A tyrosine on a loop of the target stood out at this site, surrounded by a lysine and a cluster of phenylalanines from the binder. The target was a DUF1579 domain-containing protein from a Cytophagales bacterium, and the binder was a helical minibinder of 73 residues.

Target sequence: MTTIRTLFVIALLAASTALQAQPHSTDTSADAMAPLSWMVGSWEGTGWAMDQQRQRVDIHQTEKVHRMIDGELLTVEGQGKDNEGNTVHHAAAMIHYNPTEERYDFRSYAHGMGSGDYPLTQLEENVFRWEIKNEYVYIRYTITHNEQDQWHEFGEVYVAQADQWYPMFEMTLNRVADAD

Starting binder sequence: DDRQKLFFFRIFLMINIDIFQERLKNSDDDDPEDKEEEREEFFKYMMDKFDKFGKDTGSEEVRDFLRRLLFNQ

Predicted structure:
Amino acid sequence: MTTIRTLFVIALLAASTALQAQPHSTDTSADAMAPLSWMVGSWEGTGWAMDQQRQRVDIHQTEKVHRMIDGELLTVEGQGKDNEGNTVHHAAAMIHYNPTEERYDFRSYAHGMGSGDYPLTQLEENVFRWEIKNEYVYIRYTITHNEQDQWHEFGEVYVAQADQWYPMFEMTLNRVADAD
Amino acid sequence: DDRQKLFFFRIFLMINIDIFQERLKNSDDDDPEDKEEEREEFFKYMMDKFDKFGKDTGSEEVRDFLRRLLFNQ
């Protein structure tokens, strides 16, 4: 039996399927990634996620983001821990521009959940959203790069019988020095 | 893959149950017949979803759990 605490944390960092990256030195692909360049680096902070009793569970989160393939690709490794130091989330992802769909693709693998491919769309200069939408759930995560150079992320689930979005996750991360 | 289907189905199940029960608990309408009607409509909604996706989810056990939760408390 999988606890709701584990399910919510894992789902928060799931990522999208991506089409093939363009292999040659095209400035168009790397230029399209420029709006996300602020993510590169190491991040640490806190947040909360909803468990199956709709109780907030505090999480301590790290994210490590690297640029690859001359800036055409971002790689992300995220790890969340509860207040007891137990890892409750661990995932890796890749972000790149998808010229056919004219949006970003967020392709991930998360422990316990497996792989996923999700759309990531820029809403404003500093606001991005990625989504998990399938026959079971409709979840959206809104990422904001705020004026304090923080990575803020807010997760919501759509509940059709209420026709409303409900909060399920929130984190705020500060840029930190690379540990390695 | 079937592991991902089960993962998302469990999220769907837990979120919808918890949100429905919180709505019912916090409702200004205290009429027991109105609350029972809401439970029956929610049960039907969940059964329709289970019928669409239930073949791979152990659906009879989940249906029995939901029935007990909504009506036998």

All structures and binding effects here were computed, and only experiments could confirm them. The binder's first helix ran from that tyrosine, Tyr136, across the target's strands toward Arg54 and Gln161, while its second helix touched the target more sparingly. Each design was made from the current lead, initially the starting binder, and compared with it.

The first mutation, F42L, replaced a second-helix phenylalanine that rested against the target's Gln161. The design scored below the current lead and could not be placed confidently on the target. Leucine is also hydrophobic, so the ring's size or flat face may have mattered.

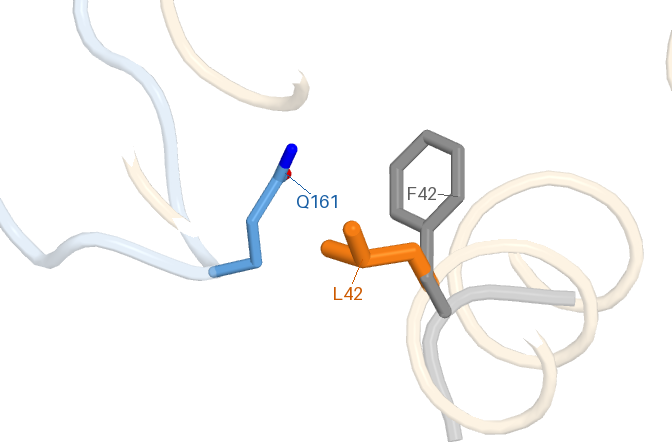
F42L overlaid on the earlier design's pose, with the old side chain in gray, the new one in orange and the target's Gln161 in blue. Only one of the repeated predictions is pictured each time, with dashes for its possible hydrogen bonds; the text follows the consensus of the predictions, so the two can differ.

M14S changed a first-helix methionine that lay against the target's Gln52. The modelled interaction got weaker, and no reliable binding position emerged. Serine was probably too short to cover the surface that methionine had reached.

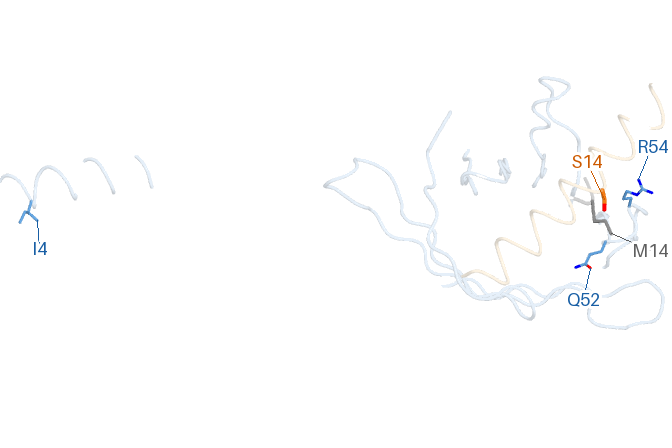
M14S with the target's Ile4, Gln52 and Arg54.

Binder Asn16 hydrogen-bonded to the target's Gln161 through both backbone and side chain, and N16D turned its amide into a carboxylate. This was predicted to destabilize the complex, whose geometry became uncertain. Aspartate has nearly the same shape, which suggested that its charge or the loss of a hydrogen-bond donor was responsible.

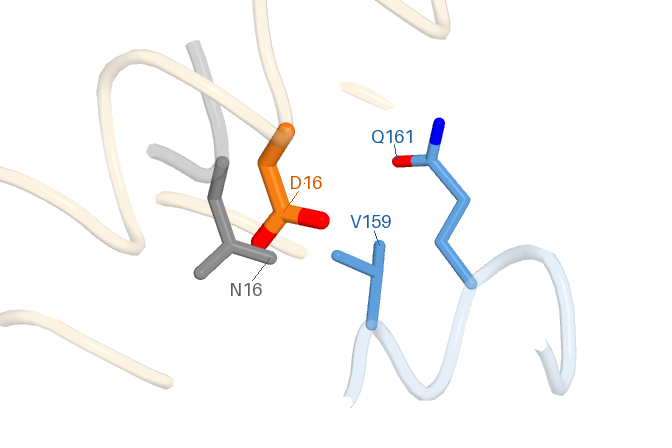
N16D beside the target's Val159 and Gln161.

I19L altered an isoleucine seated on the target's Val159 and Tyr166. The design scored below the current lead, with no dependable placement. Leucine matches isoleucine in volume but branches farther from the backbone, so this patch may have been sensitive to shape.

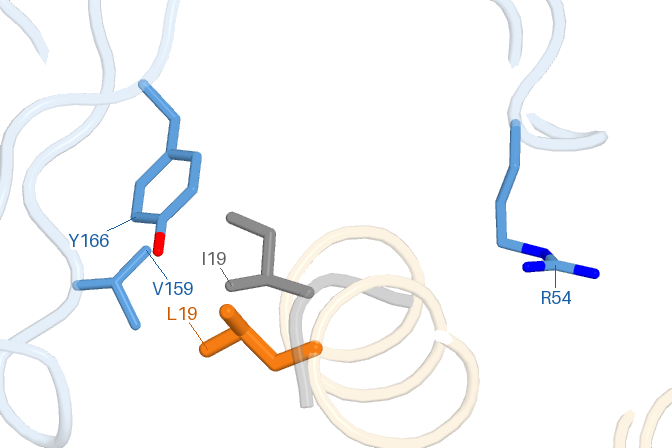
I19L with the target's Arg54, Val159 and Tyr166.

I19E/F20Y changed the same isoleucine along with binder Phe20, which only grazed the target's Gln161. The modelled interaction weakened, and the binder's position was unresolved. A charge on the hydrophobic patch was a plausible cause, although the effects of the two mutations could not be separated.

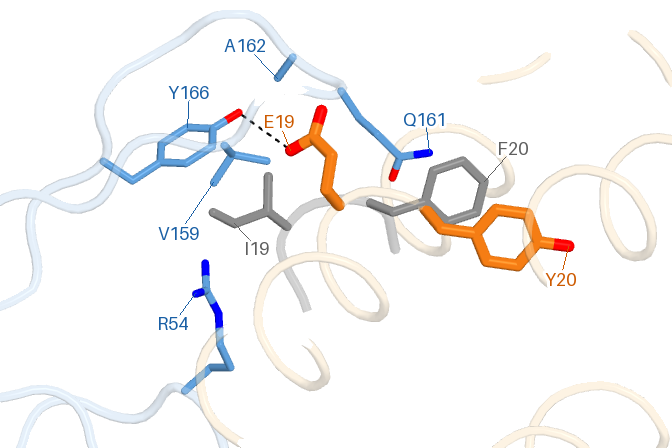
I19E/F20Y with the target's Arg54, Val159, Gln161, Ala162 and Tyr166.

In F8N, asparagine replaced the binder's Phe8, which nestled among the target's Met113, Ile132, Asn134, Tyr136 and Val137. The mutation was predicted to destabilize the complex. No trustworthy arrangement was found, presumably because a small polar amide could not fill this largely nonpolar space.

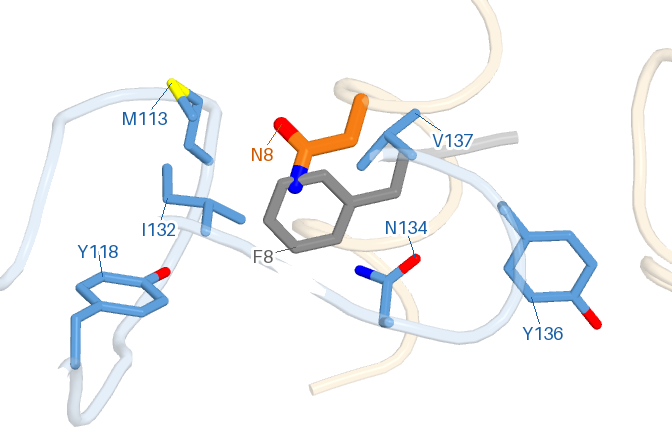
F8N among the target's Met113, Tyr118, Ile132, Asn134, Tyr136 and Val137.

Binder Asp18 leaned against the target's Arg54 without forming a salt bridge, and D18S made it a serine. This design scored far above the starting binder and became the current lead. Ser18 hydrogen-bonded to Arg54, and binder Ile15 gained contact with the target's Arg54 and Val159. Binder Arg23 formed a hydrogen bond to the target's Gln161, while the Asn16 side chain lost its own. The small hydroxyl group may have let the helix settle more snugly, outweighing the lost charge attraction.

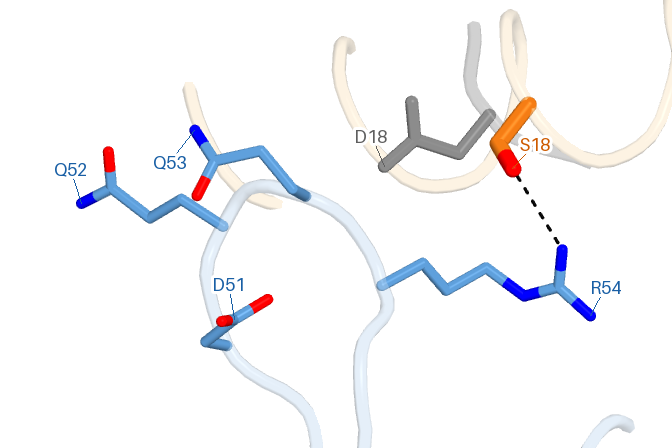
D18S with the target's Asp51, Gln52, Gln53 and Arg54.

With Ser18 carried forward, F42I put isoleucine in place of the ring beside the target's Gln161. The modelled interaction became much weaker, and the binding geometry was unclear. Neither aliphatic replacement had matched phenylalanine, suggesting that the ring supported either this contact or the binder's own fold.

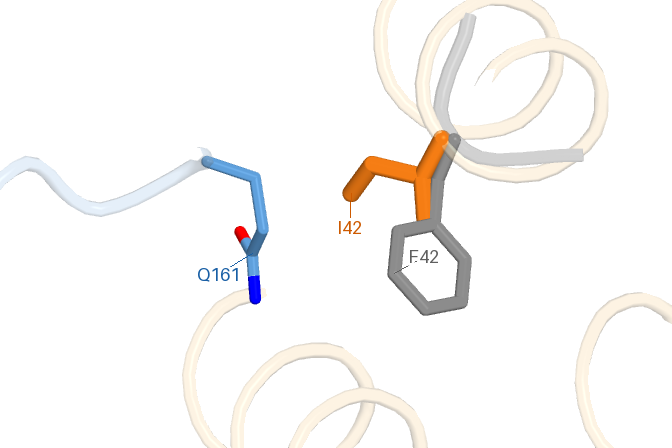
F42I overlaid on the earlier design's pose, next to the target's Gln161.

K5F/I19A replaced both the lysine lying along the target's Tyr136 and the isoleucine that now touched its Arg54, Val159 and Tyr166. The pair was predicted to destabilize the complex greatly, leaving no credible placement. Alanine may have left a gap, or the new ring may have crowded the tyrosine loop, but neither mutation was tested alone.

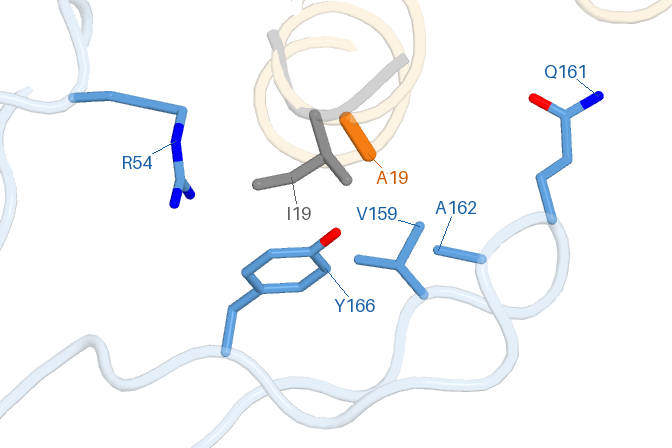
I19A with the target's Arg54, Val159, Gln161, Ala162 and Tyr166.

D51A removed the charge of the binder's Asp51, a second-helix residue with no persistent target contact. The design scored about level with the current lead and was not kept. Alanine made no lasting contact either, which probably explained the indifference.

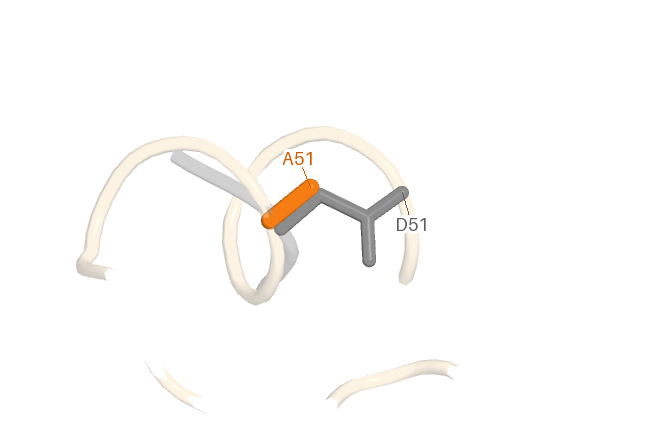
The binder's D51A mutation, with no target residue near enough to be drawn.

Y45E exchanged a second-helix tyrosine that just brushed the target's Ala160 and Gln161. It scored far below the current lead and gave no reliable pose. Such light contacts did not explain so large a loss, though the ring may have helped hold the binder's helices together.

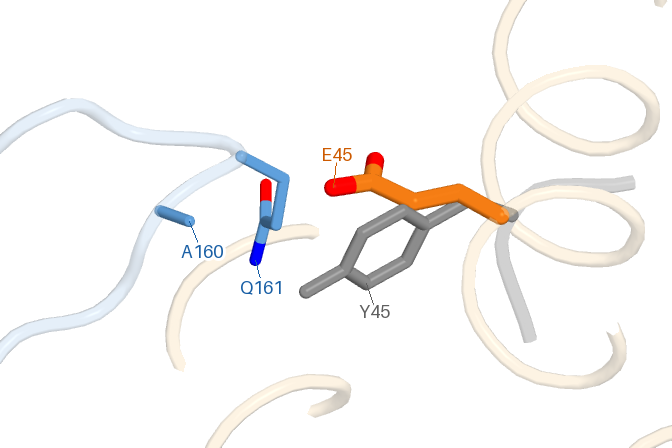
Y45E overlaid on the earlier design's pose, near the target's Ala160 and Gln161.

I11F enlarged a first-helix isoleucine that touched the target's Val137. The modelled interaction got stronger, making this design the current lead. Phe11 kept that contact and extended to the target's Ile139, Val157 and Met168, apparently covering hydrophobic surface beyond isoleucine's reach. Elsewhere, binder Tyr45 settled against the target's Gln161, and binder Ile15 lost contact with Val159.

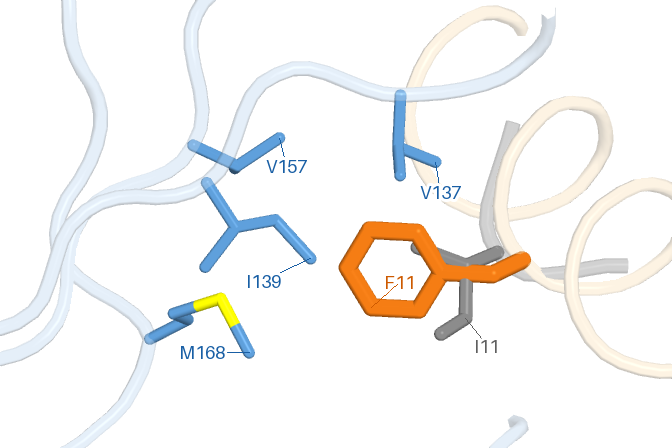
I11F with the target's Val137, Ile139, Val157 and Met168.

S18L put leucine where serine had touched and hydrogen-bonded to the target's Arg54. This was predicted to destabilize the complex substantially. Leu18 still contacted the arginine but lacked the hydrogen bond, and binder Phe53 lost contact with the target's Glu135. Taken with the aspartate result, this pointed to a preference for a small, neutral hydrogen-bonding group.

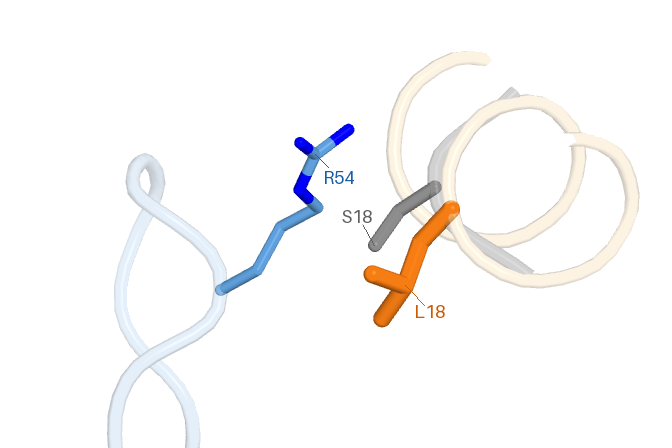
S18L beside the target's Arg54.

Binder Phe9 lay against the target's Tyr136, and F9Y added a hydroxyl to its ring. The design scored above the current lead and replaced it. Tyr9 kept the same partner, while binder Gln4 lost a hydrogen bond to the backbone of the target's Met113, so the contacts did not account for the gain.

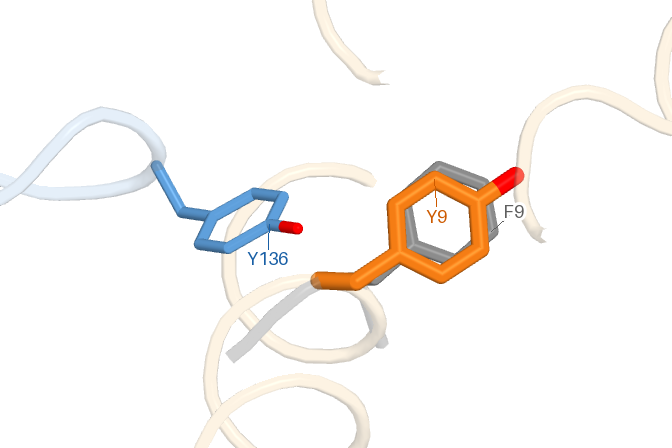
F9Y next to the target's Tyr136.

F8Y/V19 positions were both altered in the design F8Y/I19V. Binder Phe8 had been touching the target's Ile10, Met113, Ile132, Tyr136 and Val137, and binder Ile19 its Arg54, Val159 and Tyr166. Together the mutations were predicted to stabilize the complex, and both joined the current lead. Tyr8 kept all those partners except Ile10, and Val19 all except Arg54. Binder Gln4 regained its bond to the Met113 backbone, and binder Ile15 returned to Val159. Retaining an aromatic ring and a beta-branched side chain may have allowed a subtle repacking, but neither mutation could be credited alone.

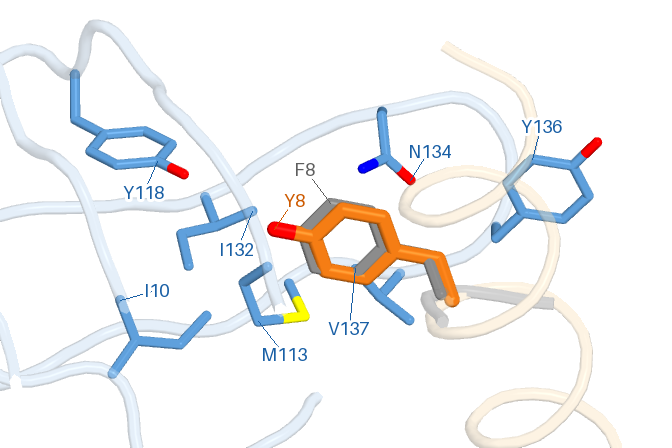
F8Y among the target's Ile10, Met113, Tyr118, Ile132, Asn134, Tyr136 and Val137.

N16Y replaced the asparagine whose backbone still hydrogen-bonded to the target's Gln161. The modelled interaction grew far weaker, and the binder could not be positioned with confidence. Since aspartate had also scored lower, the position seemed to favor a side chain both compact and uncharged.

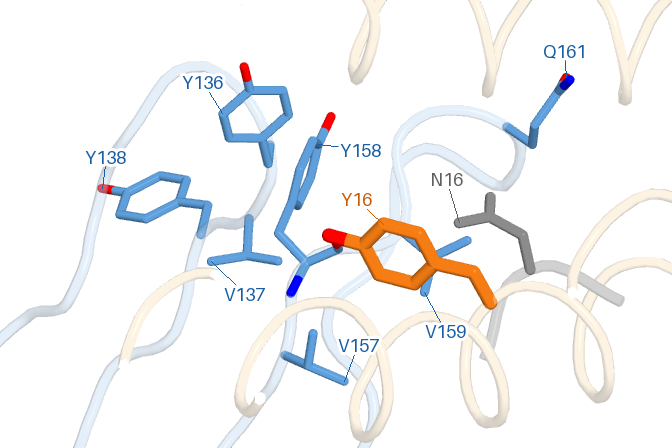
N16Y with the target's Tyr136, Val137, Tyr138, Val157, Tyr158, Val159 and Gln161.

F20Q substituted glutamine for a ring that made only glancing contact with the target's Gln161. The design scored far below the current lead. Gln20 touched that residue just as lightly, but binder Arg23 lost its hydrogen bond to it. Phenylalanine may have acted indirectly, by keeping this end of the helix in position.

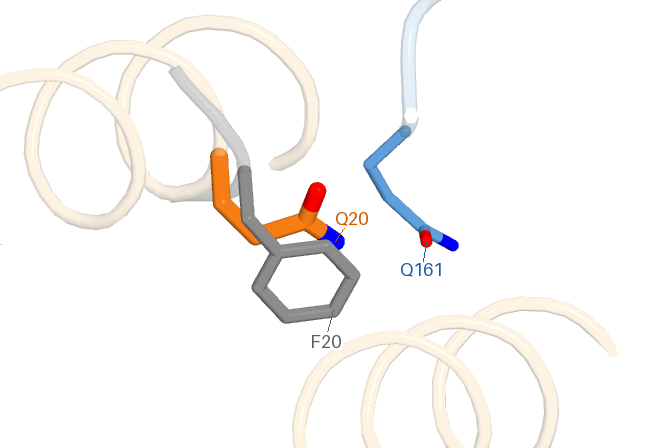
F20Q near the target's Gln161.

The best design overall carried F8Y/F9Y/I11F/D18S/I19V. It scored far above the starting binder, and its interface was predicted with confidence.

Final binder sequence: DDRQKLFYYRFFLMINISVFQERLKNSDDDDPEDKEEEREEFFKYMMDKFDKFGKDTGSEEVRDFLRRLLFNQ

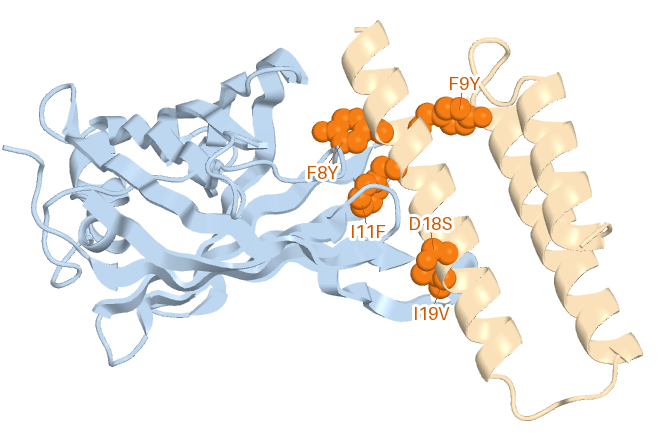
The whole final complex, with the target in pale blue, the binder in pale orange and the side chains that differ from the start as orange spheres.

The predictions favored a binder whose first helix presented an aromatic face to the target's Tyr136 and the neighboring strands. Binder Tyr8, Tyr9 and Phe12 gathered around that tyrosine, while Phe11 reached the hydrophobic surface around the target's Ile139 and Met168. Farther along, the preferred binder kept nonpolar Met14 and Ile15, with a beta-branched residue at position 19 against the target's Val159 and Tyr166. The target's Arg54 was best met by a small hydrogen-bonding serine at position 18, alongside a salt bridge from binder Glu22. Its Gln161 was held by binder Asn16, Arg23, Phe42 and Tyr45.

The same predictions argued against small polar residues at binder positions 8 and 14, aspartate or tyrosine at 16, aspartate or leucine at 18, and leucine at 19. They also favored keeping the rings at positions 20, 42 and 45, even where direct contact with the target looked slight.